# Fitting a nanobody to the helical surface of FliT

A helical surface that mixes hydrocarbon with both kinds of charge poses an awkward problem: a binder has to cover the greasy patches without stranding a lysine or carboxylate away from water. That was the situation on flagellar protein FliT from Clostridium, and the binder was a nanobody (VHH). Every structure and binding effect described here was computed, not measured.

Target sequence: MIDFRIEALNIQKEFIILIDKEDFTGIEELIKKRKEFYISYSEHNSKELKEFLNSKEYRDSEIKVNLAFNLLKENVKNEIDRLKASRNASRQYQNNIAHRNGFINKKI

Starting nanobody: EVQLVESGGGLVQPGGSLRLSCAASGFDFRRYVHAWFRQAPGKEREFVAESYGRAYTDYGASVVGRFTMSRDDSKNTVYLQMNSLRAEDTAVYYCAAYRPSIFSSSVAYWGQGTLVTVSS

Modelled complex:
Amino acid sequence: MIDFRIEALNIQKEFIILIDKEDFTGIEELIKKRKEFYISYSEHNSKELKEFLNSKEYRDSEIKVNLAFNLLKENVKNEIDRLKASRNASRQYQNNIAHRNGFINKKI
Amino acid sequence: EVQLVESGGGLVQPGGSLRLSCAASGFDFRRYVHAWFRQAPGKEREFVAESYGRAYTDYGASVVGRFTMSRDDSKNTVYLQMNSLRAEDTAVYYCAAYRPSIFSSSVAYWGQGTLVTVSS
Repeated sequence: MIDFRIEALNIQKEFIILIDKEDFTGIEELIKKRKEFYISYSEHNSKELKEFLNSKEYRDSEIKVNLAFNLLKENVKNEIDRLKASRNASRQYQNNIAHRNGFINKKI
Repeated sequence: EVQLVESGGGLVQPGGSLRLSCAASGFDFRRYVHAWFRQAPGKEREFVAESYGRAYTDYGASVVGRFTMSRDDSKNTVYLQMNSLRAEDTAVYYCAAYRPSIFSSSVAYWGQGTLVTVSS
């Protein structure tokens, strides 16, 4: 018998937790469950639900979730860039290994 | 087995400071909301602070600006830095951990409490 407002805010807290853990499967599952939650409640409580979703309290929670998503997207982008840089450094390292191997093979 | 163990309580003069710790074990620390509550004699348990994700902390109106909650995920530990203490901060302080409901039963764990006494 949990108030739908408490449940809606708990869904937002769970998003932030899952984003912090980088649990992408959990995020996808929570998106689906949130959709089912709002469909279920809108059938019986649409005026009260609509008023709450427009409240400052809920909008502040959306700002927090959106900021967390944006930071996650930046972290993923930075990791991709680091992996690209590591591949480039690894290519340079392998070129240096090939050069040393060529030197060894020439002497004698 | 789940354990939440508070420490750092004691006697302190008004205007003083204390730092509480809560060591957690037996559950996935980063999956939970971590919170501090307090209970003064004859009063209901009062929300003090909570942390969810590493970036967000909310405070009760009576402590905002004086108390700071922090966490160390590598040690599964949360902290409460209490500054500018007042007599009305005298209470047993509890740490708690809960999962937000997502169509499953909420799980809440509570520590044993640590007594903070603010007295001249």

Numbering runs sequentially along each chain, not by an antibody scheme. Each design was made from, and compared with, the best one so far, called the reference.

## 1. Position 100

The first edit was P to R at position 100, in CDR3, where the proline lay against target N10, E14 and I17. The mutant's predicted binding was diminished. It could not be placed reliably on the target, so its contacts were unknown. A long, flexible cation probably made a poor substitute for a compact ring that also restrained the loop.

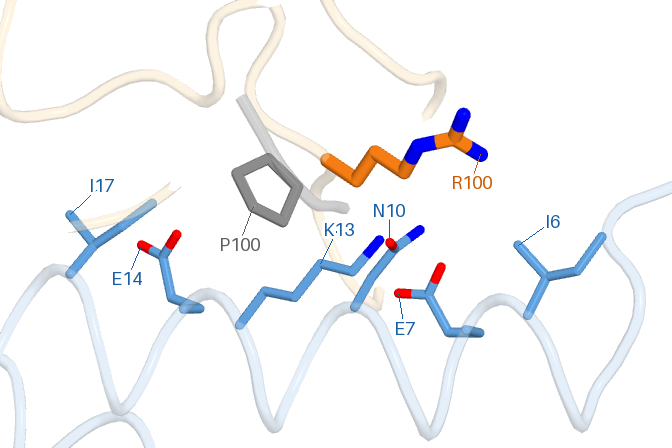
P to R at position 100 near target N10, E14 and I17, with the old side chain gray, the new one orange and target residues blue, as in all close-ups. Here and below, any dashes link polar atoms that lie close in one sampled model; the description keeps to bonds found in a majority of the models.

## 2. Position 102

Next came I to K at position 102, whose isoleucine rested against target E14. The variant behaved as a severely compromised binder in the prediction, with no dependable pose. Lysine might seem a natural partner for glutamate, but target I11, L30 and several basic residues were also nearby, and that setting may have favored a nonpolar side chain.

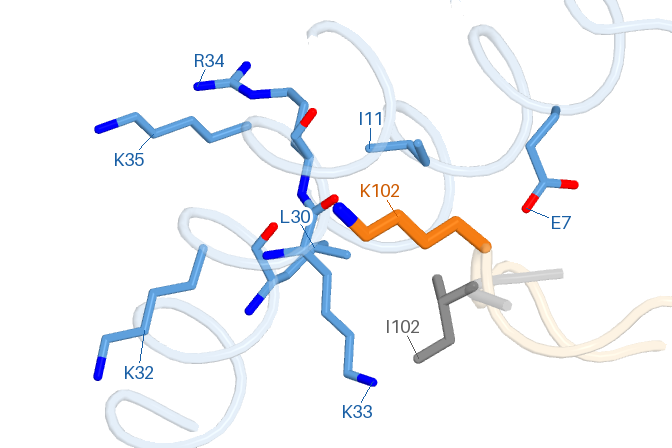
I to K at position 102, overlaid on the reference pose near target I11, L30, K33 and R34.

## 3. Positions 28 and 98

This design combined D to V at position 28 with Y to M at position 98. The aspartate had formed a salt bridge with target K21, and the tyrosine a hydrogen bond with target K13. It was predicted to underperform the reference by a wide margin, and its placement was uncertain. Both lysines had lost a polar partner, but neither edit could be blamed individually.

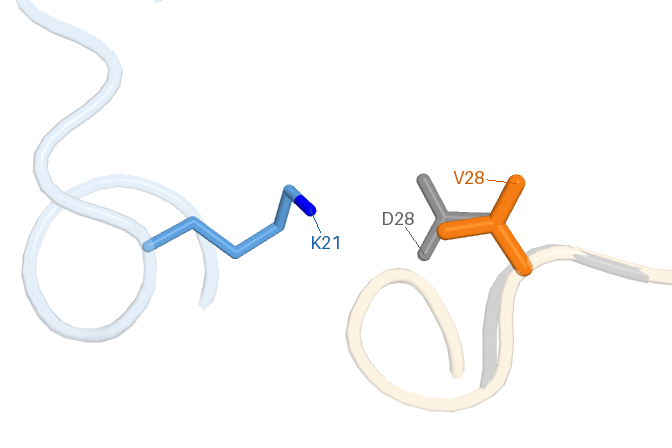
D to V at position 28, overlaid on the reference pose beside target K21.

## 4. Position 52

The edit was Y to R at position 52, in CDR2. The tyrosine covered target K13, I16 and I17 and hydrogen-bonded to K64. Predicted binding fell sharply, and no convincing complex emerged. The likely cost was losing a ring over the isoleucines while adding positive charge between lysines.

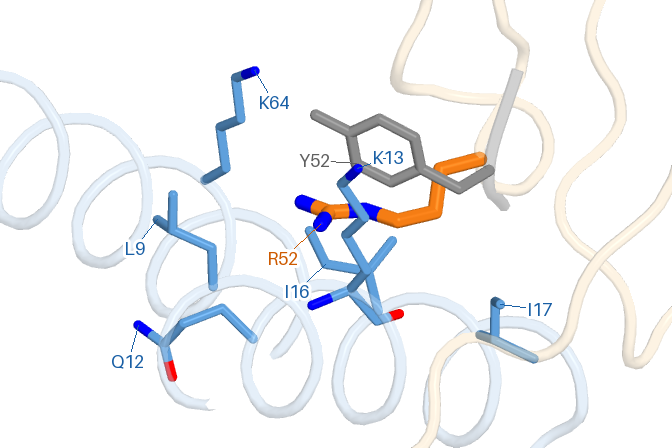
Y to R at position 52, overlaid on the reference pose among target K13, I16, I17 and K64.

## 5. Position 50

E to R at position 50 changed the salt-bridge partner of target K13. The variant was modelled as a much poorer binder, without a reliable docking arrangement. The simplest reading was that charge reversal had turned attraction into repulsion.

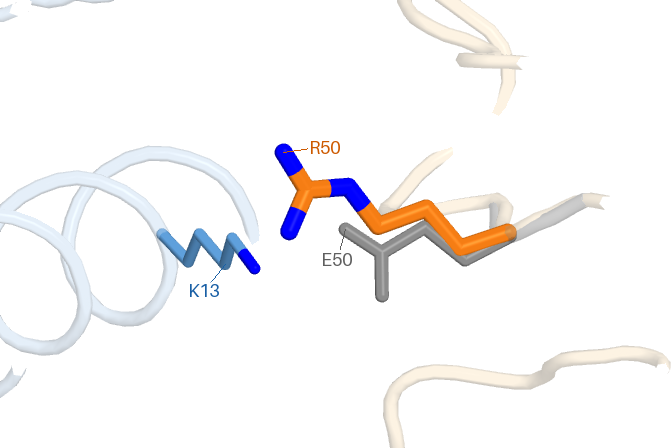
E to R at position 50, overlaid on the reference pose beside target K13.

## 6. Position 103

F to M at position 103 replaced a CDR3 ring that leaned on target K33. This design fell far short of the reference in predicted binding, and its pose was unresolved. Methionine kept the hydrophobicity, so the missing property was probably a flat, rigid aromatic face.

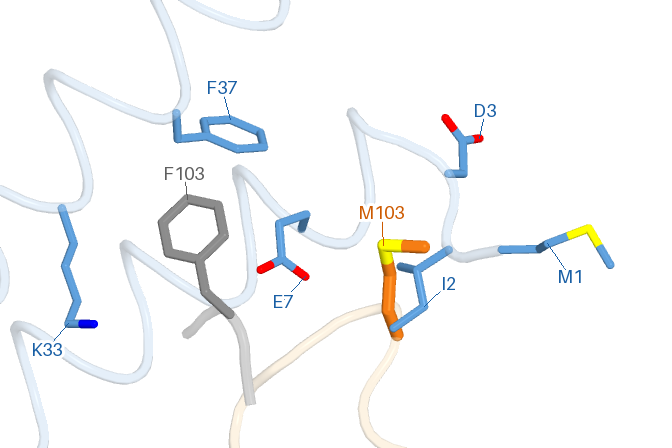
F to M at position 103, overlaid on the reference pose near target K33 and F37.

## 7. Position 31

The edit was R to F at position 31, in CDR1. The arginine formed a salt bridge with target D23 but also pressed against the like-charged K21. Predicted binding was roughly preserved. The phenylalanine settled against target L18 and K21, so nonpolar contact and relief from repulsion apparently offset the lost salt bridge. The arginine stayed.

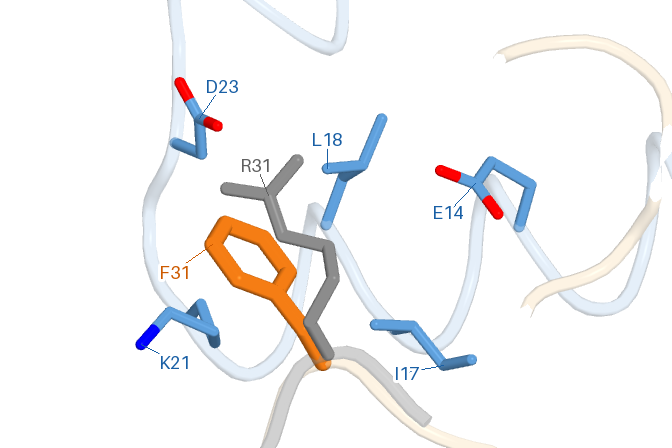
R to F at position 31, with target L18, K21 and D23.

## 8. Position 53

G to S at position 53 added a side chain where the glycine only grazed target I16, I17 and D20. The variant came out as a weaker predicted binder with no trustworthy pose. Space may have been tight, or CDR2 may have needed a backbone conformation that glycine adopts most easily.

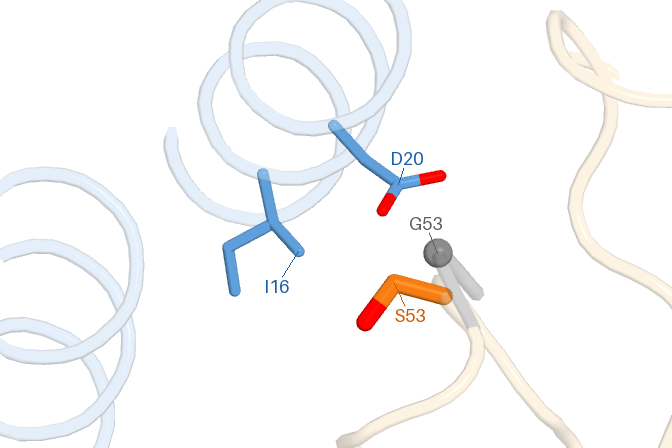
G to S at position 53, near target I16 and D20.

## 9. Position 56

Y to F at position 56 removed a hydroxyl. The tyrosine lay against target I16 and K64 and hydrogen-bonded to the K64 backbone. This design outperformed the reference in predicted binding and replaced it. The phenylalanine kept I16 and K64 and also reached target L67 and A68, suggesting that a snug nonpolar fit was worth more than the hydrogen bond.

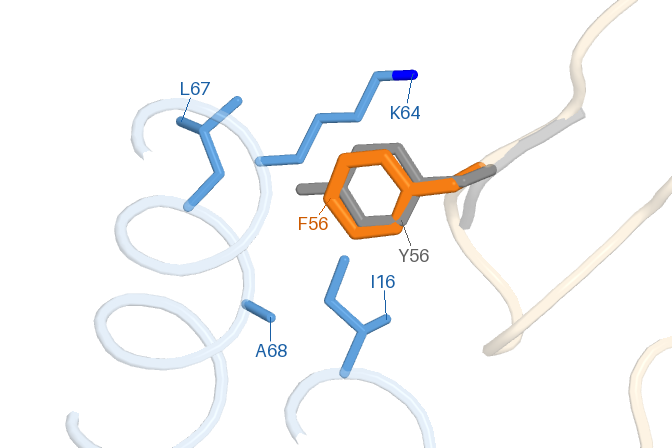
Y to F at position 56, with target I16, K64, L67 and A68.

## 10. Position 56

F to W at position 56 enlarged the ring now touching target I16, K64, L67 and A68. The mutant's computed binding was diminished. Tryptophan lost A68 while keeping the others, so the patch seemed to suit phenylalanine's shape better than extra bulk. Phenylalanine was retained.

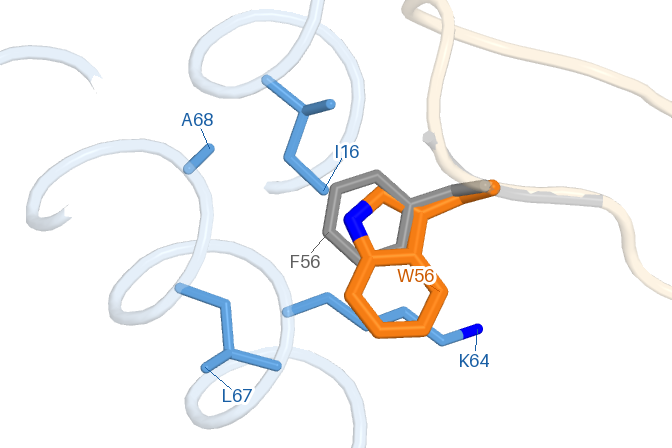
F to W at position 56, with target I16, K64, L67 and A68.

## 11. Position 103

F to Y at position 103 added a hydroxyl to the ring resting on target K33. The variant was predicted to bind about as well as the reference and was not adopted. Tyrosine kept the contact and hydrogen-bonded to the K33 backbone, for no clear gain. Taken with the methionine result, this pointed to the aromatic ring as the important feature.

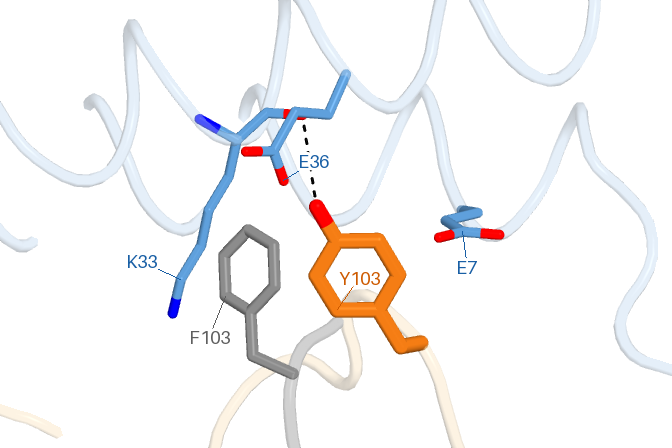
F to Y at position 103 near target E7, K33 and E36, with the old binder overlaid on the new pose.

## 12. Positions 30 and 102

R to G at position 30 was paired with I to P at position 102. The arginine had a salt bridge and a hydrogen bond to target D20, the latter to its backbone, and touched K21. The isoleucine, in the current reference model, lay against target I11. The design surpassed the reference in predicted binding, and both edits were carried forward.

Glycine merely brushed target I17 and K21, while proline contacted E7 and I11. Binder R54 gained a backbone hydrogen bond to target D20, and binder D73 no longer sat close to that like charge. A stiffer CDR3 or a better seating around D20 could have helped, but the edits were not tested separately.

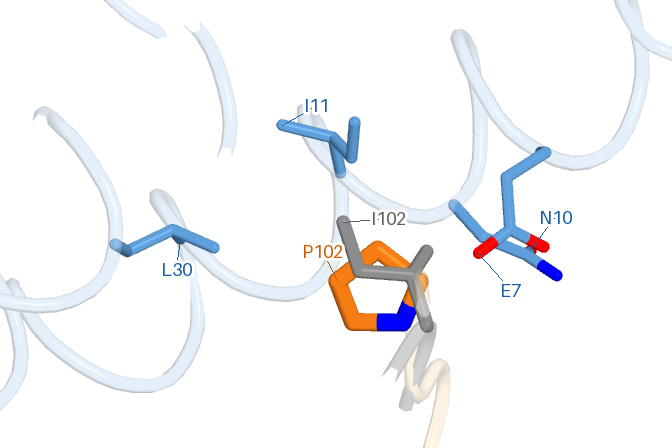
I to P at position 102, with target E7, N10, I11 and L30.

## 13. Positions 52 and 102

This design carried Y to D at position 52 and P to K at position 102. The tyrosine had touched target K13, I16, I17 and K64, and the proline E7 and I11. Predicted binding was greatly reduced, with no credible placement. Either edit might have sufficed, since a charged residue at each position had already fared badly on its own.

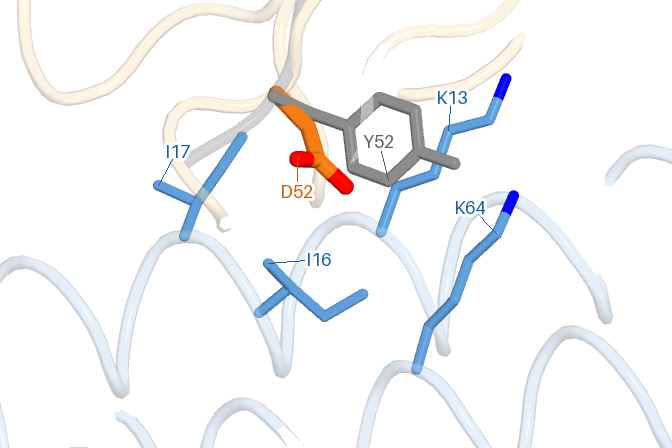
Y to D at position 52, overlaid on the reference pose among target K13, I16, I17 and K64.

## 14. Position 100

P to D at position 100 replaced the ring nestled against target N10, K13, E14 and I17. The variant behaved as a far weaker binder in the model. Aspartate made only a hydrogen bond to N10, and binder D28 lost its salt bridge with target K21. Since both charges had now done poorly here, proline's shape and rigidity probably mattered.

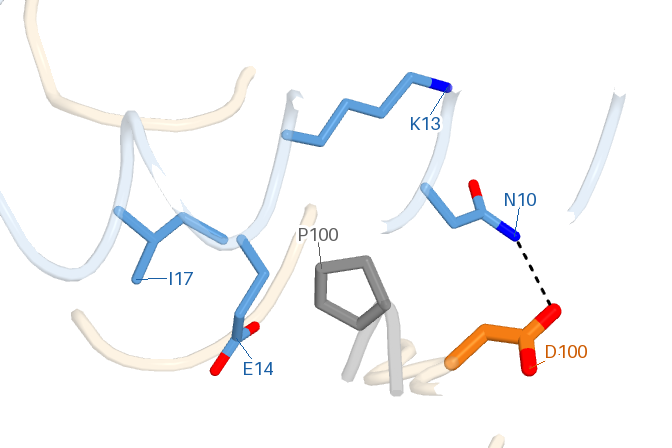
P to D at position 100, with target N10, K13, E14 and I17.

## 15. Position 54

The edit was R to S at position 54. The arginine lay against target D20, forming a salt bridge and a backbone hydrogen bond with it. This design matched the reference in predicted binding. Serine kept the backbone bond and hydrogen-bonded to D20 in place of the salt bridge, so a neutral donor seemed sufficient. The reference kept arginine.

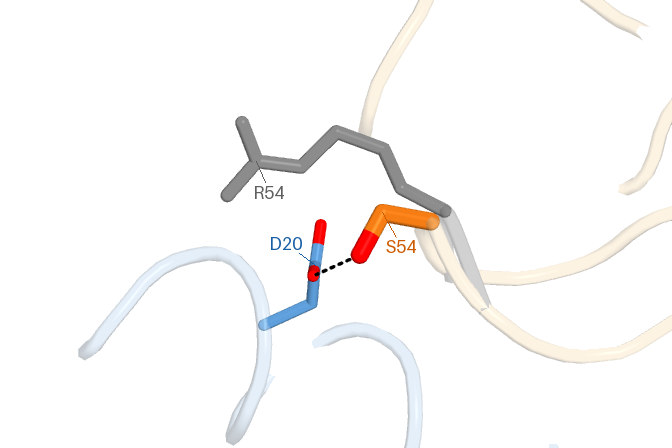
R to S at position 54, beside target D20.

## 16. Position 31

R to Y at position 31 replaced an arginine that now touched target D23 and formed a salt bridge with it. The mutant's predicted binding was enhanced, and it became the reference. Tyrosine lay against target L18, K21 and D23 and hydrogen-bonded to D23. It plausibly combined phenylalanine's nonpolar contact with a polar link to the aspartate, although phenylalanine had been tested on an earlier reference.

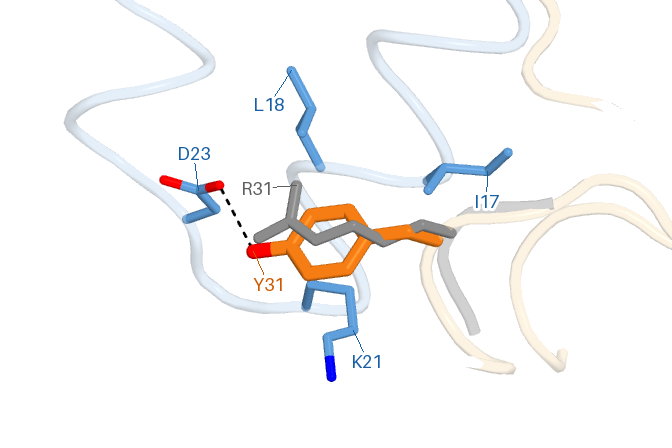
R to Y at position 31, with target L18, K21 and D23.

## 17. Position 53

G to W at position 53 put the largest side chain where glycine skimmed target I16, I17 and D20. The variant was computed to be a badly compromised binder. Tryptophan reached target I16, D20, L67, A68 and L71, but binder R54 lost its hold on D20. The added contact evidently did not pay for the disturbance. As serine had also hurt, this turn probably needed glycine's small size or flexibility.

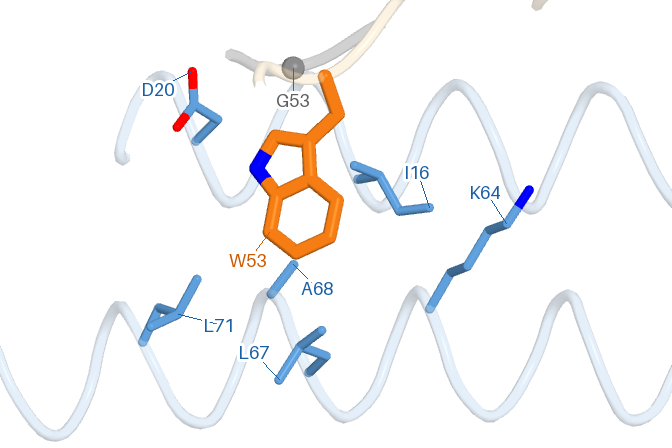
G to W at position 53, with target I16, D20, L67, A68 and L71.

## 18. Position 99

R to D at position 99 reversed the charge of a salt-bridge partner of target E14. The design was about level with the reference in predicted binding and was not kept. Aspartate sat near the like-charged E14, but binder S101 switched from resting against E14 to hydrogen-bonding with it, and binder Y98 gained a hydrogen bond to target K13. These adjustments may have compensated.

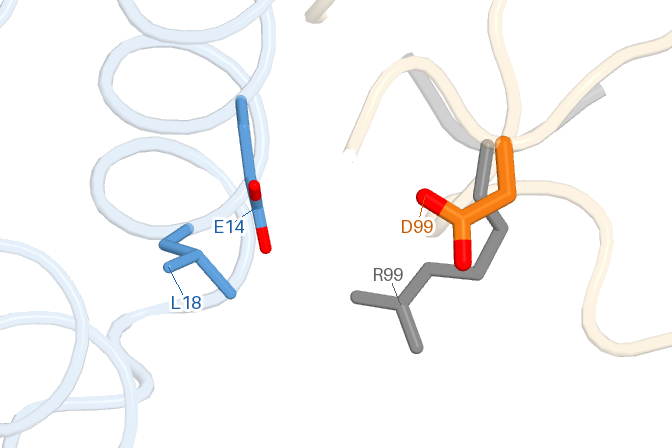
R to D at position 99, near target E14 and L18.

## What this target wants from a binder

The best was design 16, carrying R to G at position 30, R to Y at position 31, Y to F at position 56 and I to P at position 102. Its predicted binding was far better than the starting nanobody's, and its interface was modelled with confidence.

Final sequence: EVQLVESGGGLVQPGGSLRLSCAASGFDFGYYVHAWFRQAPGKEREFVAESYGRAFTDYGASVVGRFTMSRDDSKNTVYLQMNSLRAEDTAVYYCAAYRPSPFSSSVAYWGQGTLVTVSS

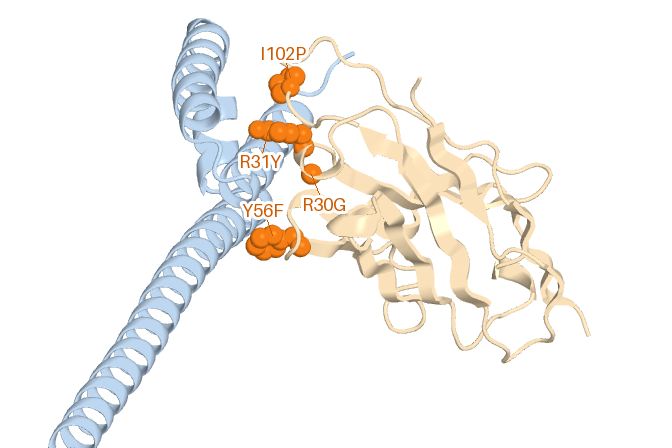
The final complex, with the target pale blue, the binder pale orange and side chains that differ from the start as orange spheres.

The predictions favored rings over the target's nonpolar patches. Binder Y52 covered target I16 and I17, F56 fitted against I16, L67 and A68, and Y31 lay on L18 while bonding to D23. Position 103 favored an aromatic ring, and the final phenylalanine touched target I11, L30, K33 and F37. The compact residues mattered too: proline at 100 and glycine at 53 beat every replacement tried, while glycine at 30 and proline at 102 were supported only as a pair.

Binder acids met the target's lysines, with E50 facing K13, D28 facing K21 and D58 facing K64, though only E50 was tested alone. Binder R54 and R99 were each replaceable with little predicted change, so a modelled salt bridge was not necessarily an essential one.

The predictions argued against a positive charge at binder positions 50, 52 or 102, either charge at 100, methionine at 103, tryptophan at 56, and added bulk at 53.